The target is a YchJ family protein from Actinomycetes.

Target sequence: MDTAAPRDDDAPCPCGRGGSFGALTFARCCGRWTGPGAPPAPDAESLMRSRYSAYVRGDGTHVTATWDPLTRPGDLDLDGGPQWLGLQVLDAGDDGVEQGHAAAHVEFVATYRGADGRVHRMHERSRFTRRGERWFYVDGDVT

Starting binder: NKNLSKKERKALIKLLERLIRNAKHQFVMLKIYKPDKLSPAQMEAARKATEAKVASLEAQIKALQ

In silico complex, binder last:
């Protein structure tokens, strides 16, 4: 399923984060941290959710910009991606300071429909560091 | 002969470990994003290439210890 970037402030955020009155819109959730001039995400979980939403939307610019330069892949191609069905955050927490930078983890399951028509789950424990005021994805253990 | 400081060795090992995790992650994303674009034989070749890259990086870590 080809999805264009959301242009409607009323569209639900792909990450599924809720507010007082149900699911937050993209604009009021992951969209706050996405795009030129956006302020830094306030924590690693918010950053991770924004990266998931970027994968759903095919926004390679956001995925690349939020990847730690030392671990960033040389080539990122989001064309032809799966139908992402949802995200469940299992755990998030501070991991102290690593080499002068605050460190954190987020453990999650992302659900998708594969080319075989079946529902699959991707489980990852991702690691993040903060450089200045901005959180960056570093790497993760995927199972 | 190369003489890396203890601090330099630790930093290089940490980088190599991150590259291992990155290689594994990239293979998972390949399976998710390109399952229709590679034959089963091509997918198996990609798996083996990933394993070889990981083994090479692991050997580099061992050589630094």
């Amino acid at each position: 399923m080809d999805t264009a970037a959301p242009r409607d402030d009323d569209a639900p955020c792909p990450c599924g984060r809720g507010g007082s009155f149900g699911a937050l819109t993209f604009a009021r959730c992951c969209g706050r941290w996405t795009g030129p001039g956006a302020p830094p995400a306030p924590d690693a979980e918010s950053l991770m959710r924004s990266r998931y939403s970027a994968y759903v939307r095919g926004d390679g610019t956001h995925v690349t910009a939020t990847w730690d330069p030392l671990t960033r892949p040389g080539d990122l191609d989001l064309d032809g991606g799966p139908q992402w069905l949802g995200l469940q955050v299992l755990d998030a927490g501070d991991d102290g300071v690593e080499q002068g930078h605050a460190a954190a983890h987020v453990e999650f399951v992302a659900t998708y429909r594969g080319a075989d028509g079946r529902v699959h789950r991707m489980h990852e424990r991702s690691r993040f560091t903060r450089r200045g005021e901005r959180w960056f994805y570093v790497d993760g253990d995927v199972t | 002969n190369k003489n890396l400081s203890k601090k330099e060795r630790k930093a290089l090992i940490k980088l190599l470990e991150r590259l291992i995790r990155n290689a594994k992650h990239q293979f998972v994303m390949l399976k998710i994003y390109k399952p229709d674009k590679l034959s089963p034989a091509q997918m198996e070749a990609a798996r083996k290439a990933t394993e070889a890259k990981v083994a090479s990086l692991e050997a580099q870590i061992k050589a630094l210890q």

None of these binders was made or tested, and all structures and binding effects are predictions.

## Variant 1: D36H

With D36H, predicted binding stayed about level with the starting design, the initial reference. Binder Asp36, in a loop, had only grazed target Ala115, whereas histidine packed against it. Meanwhile, binder Met29 lost contact with target Met122, perhaps offsetting that small gain. Asp36 was kept.

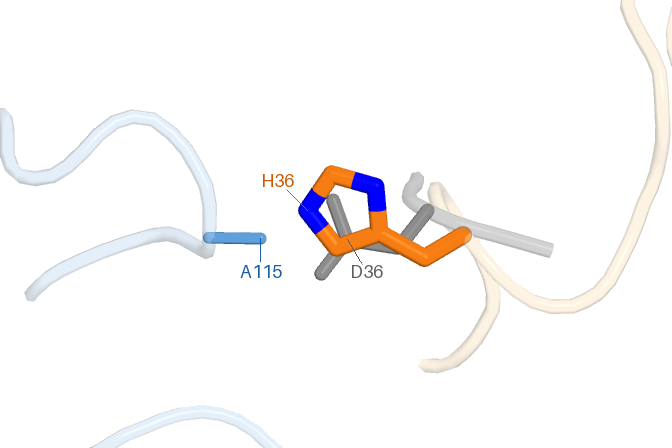
D36H beside target Ala115, with the old side chain in gray, the new one in orange and target residues in blue. The close-ups each come from a single predicted structure, whose polar contacts are dashed; the description keeps to bonds found in a majority of the models.

## Variant 2: I32Q+Y33F

I32Q+Y33F was predicted to bind far more loosely than the reference. In the binder's first helix, Ile32 had packed against target Pro82, Trp84, Tyr112 and Met122. Its neighbor Tyr33 had contacted target Leu78, Gly81 and Pro82, and both packed against and hydrogen-bonded to Trp84.

The variant could not be placed reliably on the target. Putting a polar amide in a hydrophobic patch and removing the tyrosine hydroxyl could each have hurt, but their effects could not be separated. Both mutations were dropped.

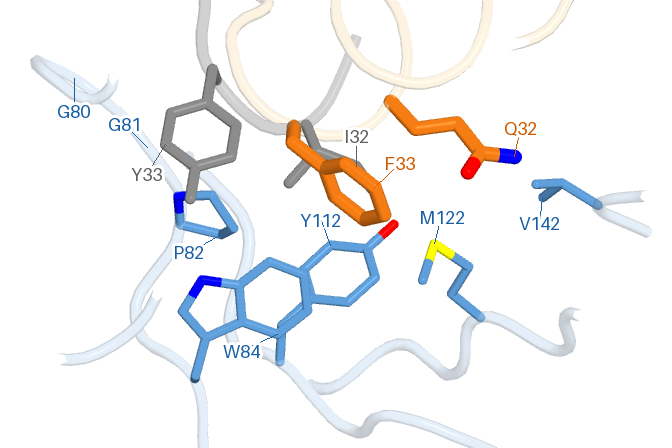
I32Q+Y33F with target Pro82, Trp84, Tyr112 and Met122.

## Variant 3: R21Y

R21Y underperformed the reference in predicted binding. Arg21, in the first helix, had formed a salt bridge with target Asp139, despite lying against the like-charged Arg127. Tyrosine packed on target Trp67, Tyr137 and Asp139 and hydrogen-bonded to Tyr137, but could not form the salt bridge.

The binder also shifted, and its His25 lost a hydrogen bond to target Glu124, while its Met29 left target Tyr55. These losses apparently outweighed the new packing, and Arg21 stayed.

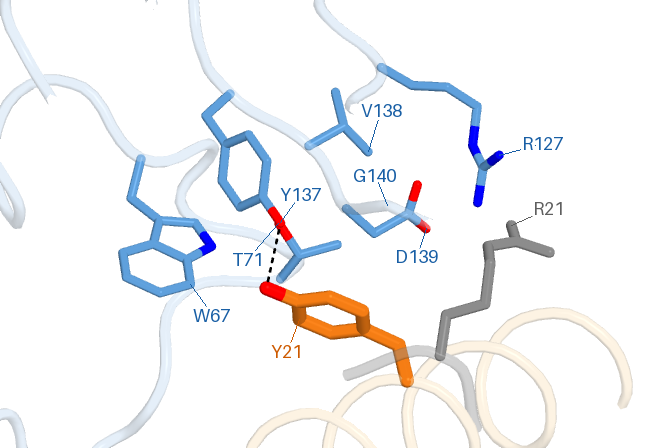
R21Y among target Trp67, Arg127, Tyr137 and Asp139.

## Variant 4: R18H

For modelled binding, R18H was beneficial. Arg18, a helical turn before position 21, had packed on target Thr71 and Val138. Histidine kept that packing, added Asp139 and hydrogen-bonded to target Glu98 and Asp139. Binder Leu15 and Leu19 also settled against target Leu70 and Thr71, respectively. The compact ring may have fitted this partly acidic spot more closely than a long arginine. This variant became the reference.

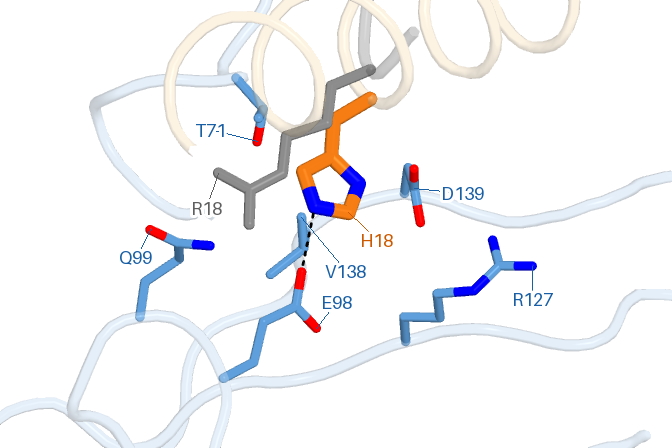
R18H with target Thr71, Glu98, Val138 and Asp139.

## Variant 5: Q26M+P35L

Q26M+P35L probably improved binding, according to the prediction. Helical Met26 packed on target Pro73, as Gln26 had. In the binder's loop, Pro35 had just brushed target Ala115 and Leu35 found no lasting contact, although neighboring Asp36 now packed there.

Methionine may have suited the nonpolar proline ring better, or removing Pro35 may have relaxed the loop. Neither mutation was tried alone, so neither could take the credit. Both went into the new reference.

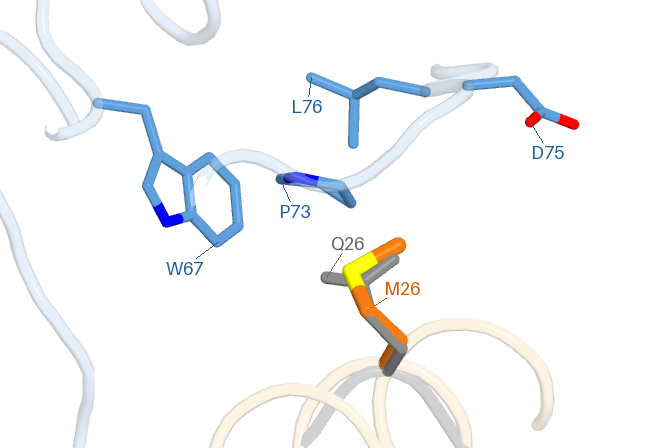
Q26M near target Trp67, Pro73 and Leu76.

## Variant 6: L19K

L19K was expected to weaken the complex. In this comparison, helical Leu19 lay only lightly against target Leu70 and Thr71, and lysine merely skimmed Leu70. Binder Asn22 and Met26 actually gained packing, so the contacts did not readily explain the loss. Leucine remained.

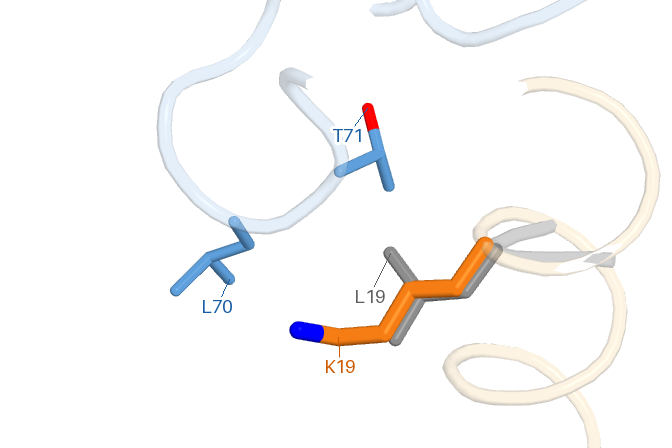
L19K beside target Leu70 and Thr71.

## Variant 7: Y33S

With Y33S, predicted binding deteriorated sharply. The ring of binder Tyr33 had rested on Leu78, Gly81 and Pro82 in a target loop, whereas serine hardly reached the stretch from Asp79 to Pro82. Glycine leaves backbone exposed for a flat ring to cover, and a hydroxyl on a short side chain was apparently no substitute. Tyr33 was retained.

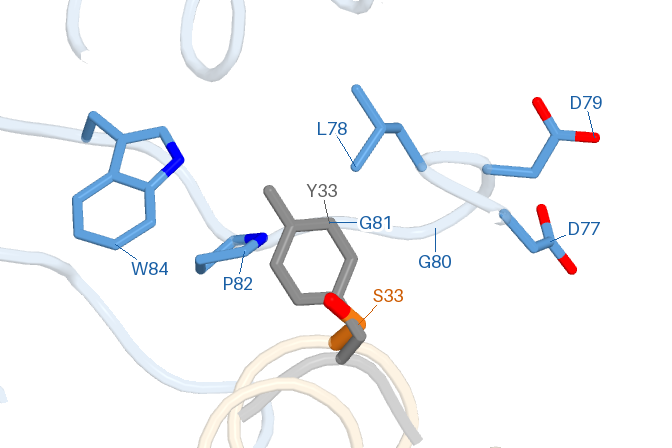
Y33S against the target loop from Asp77 to Pro82, with Trp84.

## Variant 8: H18R

The reversion H18R was computed to bind more loosely than the reference. Both binder side chains packed on target Thr71, Val138 and Asp139, but arginine traded histidine's hydrogen bond to Asp139 for a salt bridge with target Glu98. An exposed salt bridge competes with water and restrains a flexible side chain, which may have made this a poor trade. His18 stayed, consistent with variant 4.

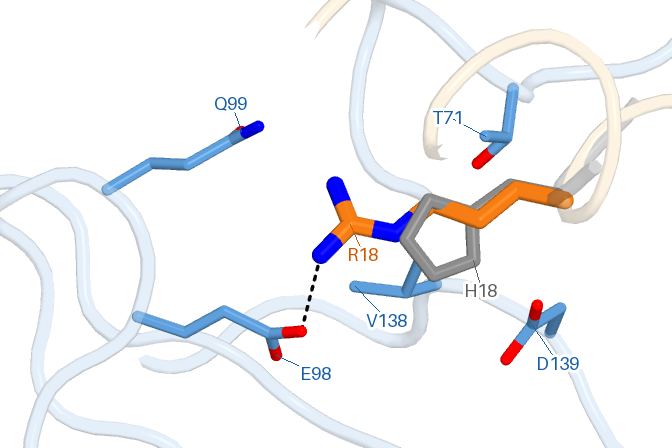
H18R with target Thr71, Glu98, Val138 and Asp139.

## Variant 9: M29F

M29F fell short of the reference in modelled binding. Helical Met29 had packed on target Tyr55, and phenylalanine added Leu76. Farther along the helix, however, binder Leu15 lost target Leu70, His18 lost its packing on target Asp139, and Asn22 lost a hydrogen bond to the backbone of target Val138. The rigid ring may have nudged the helix where flexible methionine could adapt. Met29 was kept.

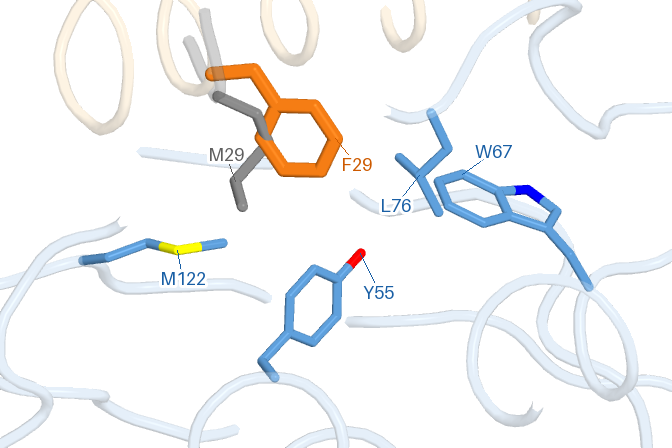
M29F among target Tyr55, Trp67, Leu76 and Met122.

## Variant 10: I32L

For predicted binding, I32L was harmful. Binder Ile32 had packed on target Pro82 and Tyr112, while leucine kept Tyr112 and exchanged Pro82 for Trp84. Binder His25 gained packing on target Tyr137 but lost its hydrogen bond to Glu124. Since these side chains are the same size, the result suggested that branching close to the backbone fitted this patch better. Ile32 remained.

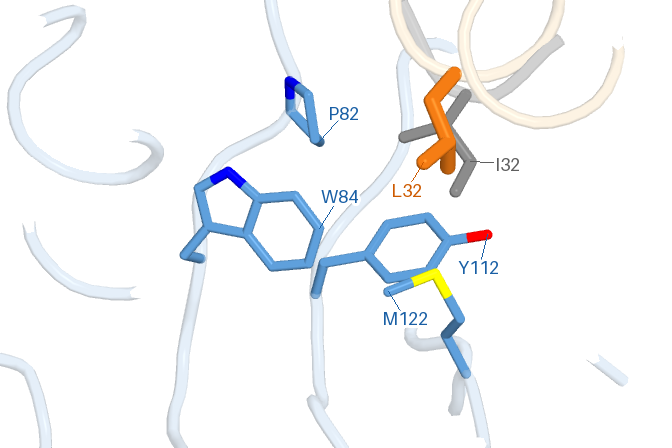
I32L with target Pro82, Trp84, Tyr112 and Met122.

## Variant 11: N22D

N22D probably made little difference to computed binding. The amide of helical Asn22 had hydrogen-bonded to the backbone of target Thr71 and Val138 and packed on Asp139. Aspartate, which lacks that donor group, held no stable contact, and binder Leu15, His18 and Met26 also lost packing. New contacts from binder Arg21 to target Gly140 and Asp141, and from binder Val28 to target Met122, may have compensated. Asn22 was kept.

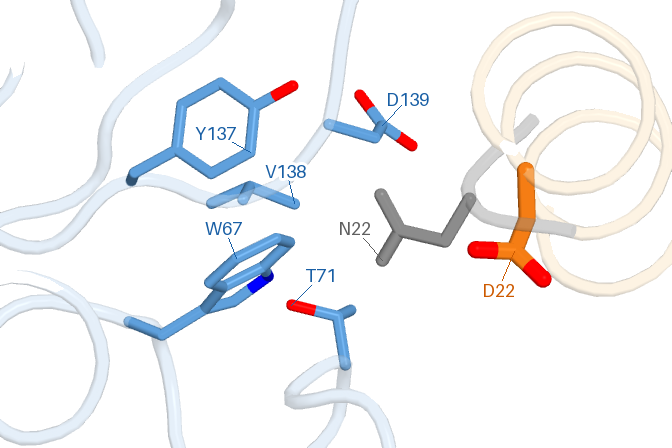
N22D near target Trp67, Thr71, Val138 and Asp139.

## Variant 12: K34L

K34L was expected to weaken the complex greatly. Lys34, at the end of the first helix, had formed a salt bridge with target Asp77 and a hydrogen bond to the backbone of Asp79. Leucine's side chain could do neither and found no lasting partner. Binder Leu35 and Lys37 picked up contacts, but these apparently could not replace a positive charge against this acidic loop. Lys34 stayed.

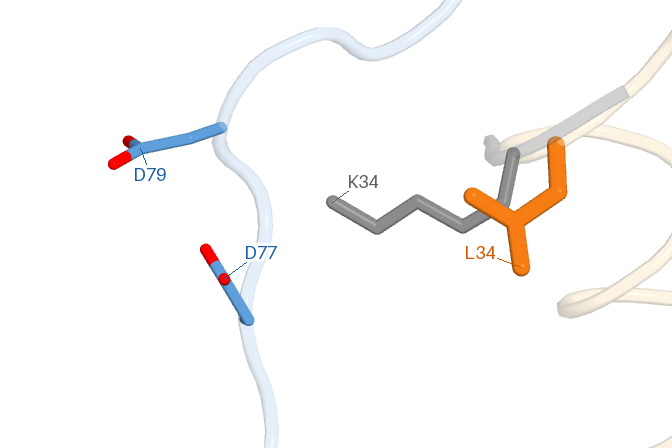
K34L beside target Asp77 and Asp79.

## Variant 13: L19F

With L19F, modelled binding declined. Phenylalanine packed on target Thr71, where binder Leu19 had only brushed Leu70 and Thr71, so the contacts again left the loss unexplained. With lysine also faring worse, the position seemed to prefer a medium aliphatic side chain, and leucine was retained.

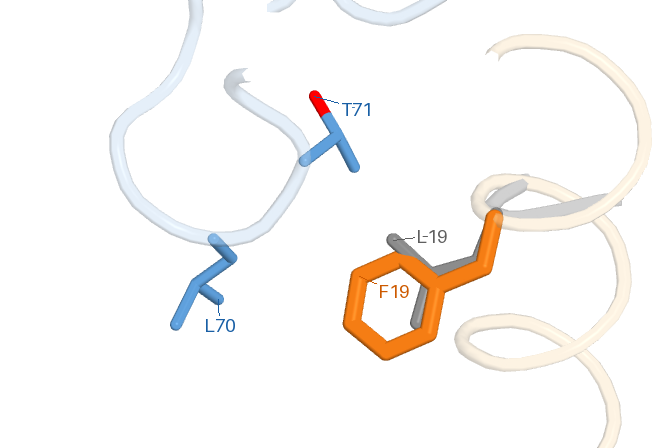
L19F beside target Leu70 and Thr71.

## Variant 14: L15R+K34P

L15R+K34P was predicted to bind much more loosely than the reference. Helical Leu15 had packed on target Leu70, and binder Lys34 had engaged target Asp77 and Asp79. No dependable bound structure emerged. Losing the lysine could have been enough, given variant 12, and proline may also have distorted the helix end. The effect of Arg15 alone remained unknown, and neither mutation was kept.

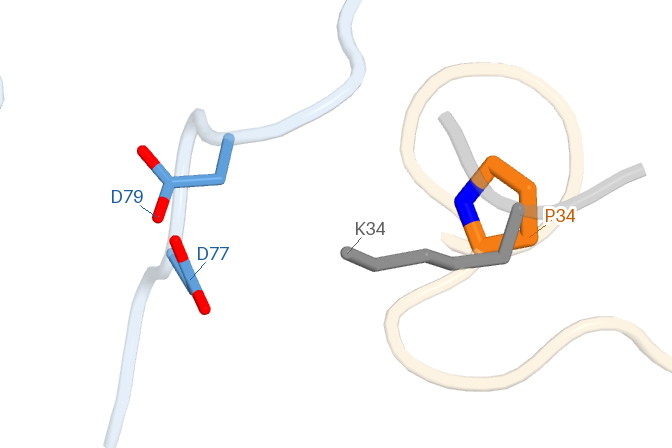
K34P near target Asp77 and Asp79.

## Variant 15: H25K

H25K outperformed the reference in predicted binding. Binder His25, in the first helix, had hydrogen-bonded to target Glu124 and Tyr137 and packed on Val142. Lysine kept the Tyr137 hydrogen bond, formed a salt bridge with Glu124, and packed along Glu124, Tyr137 and Val142. Binder Asn22 also gained packing on target Trp67.

Adding a charge pair while preserving the other contacts seemingly outweighed any repulsion from nearby target Arg51. This variant became the reference.

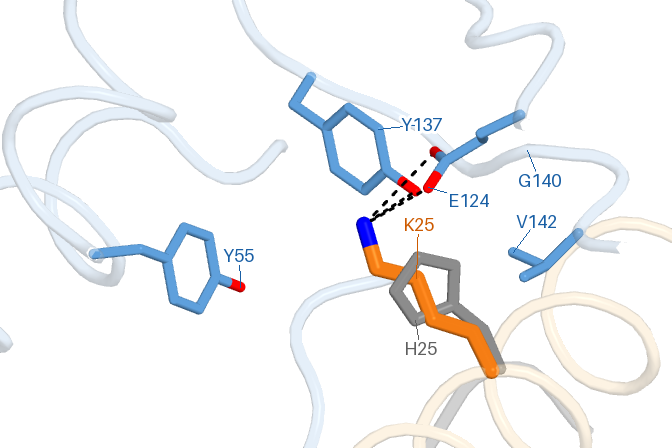
H25K with target Glu124, Tyr137 and Val142.

## Variant 16: M26Y

For computed binding, M26Y was detrimental. Binder Met26 had packed on target Pro73 and Leu76, whereas tyrosine lost both and only grazed Asp75. The bulky ring probably could not settle where methionine did, and extra packing between binder Lys34 and target Asp77 did not make up for it. Met26 stayed.

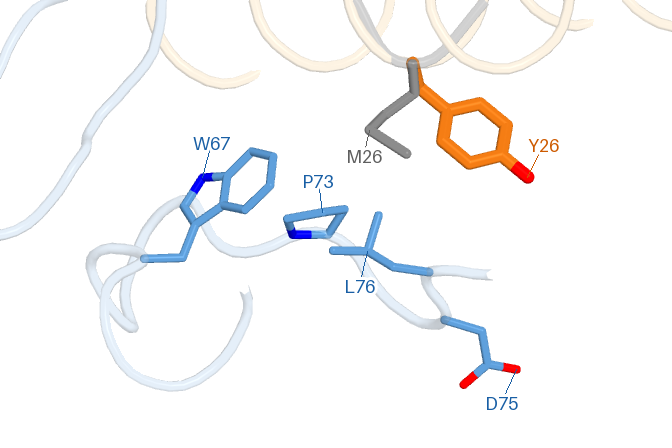
M26Y near target Pro73, Asp75 and Leu76.

## What the predictions favored

The best design was variant 15, carrying R18H+H25K+Q26M+P35L. It was predicted to bind far better than the starting binder, with a confidently modelled interface.

Final binder: NKNLSKKERKALIKLLEHLIRNAKKMFVMLKIYKLDKLSPAQMEAARKATEAKVASLEAQIKALQ

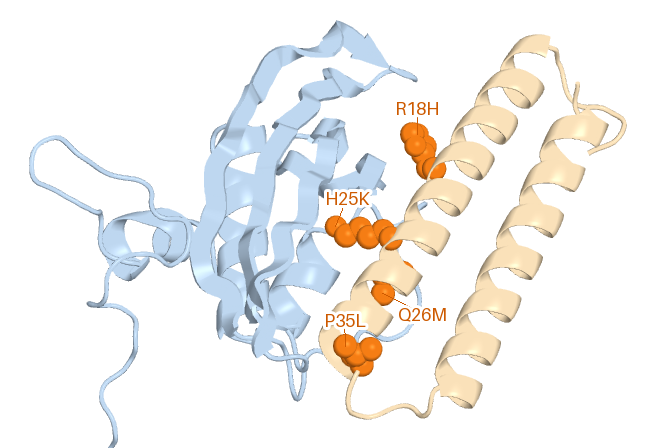
The final complex, with the target in pale blue, the binder in pale orange and side chains that differ from the start as orange spheres.

The binder's first helix carried nearly the whole interface. The predictions depended most clearly on an aromatic ring at binder position 33, covering target Leu78, Gly81 and Pro82, and on lysine at 34, facing target Asp77 and Asp79. They also favored binder Lys25 for target Glu124 and Tyr137, and binder His18 and Arg21 around target Asp139.

Nonpolar spots favored medium, nonaromatic side chains: binder Leu19 by target Thr71, Met26 on target Pro73 and Leu76, Met29 on target Tyr55, and Ile32 against target Pro82, Trp84 and Tyr112. Binder positions 22 and 36 tolerated the one substitution tried at each.

The predictions argued against aromatic rings at binder positions 19, 21, 26 and 29, lysine at 19, arginine at 18, leucine at 32, shrinking Tyr33 to serine, and removing the charge at 34.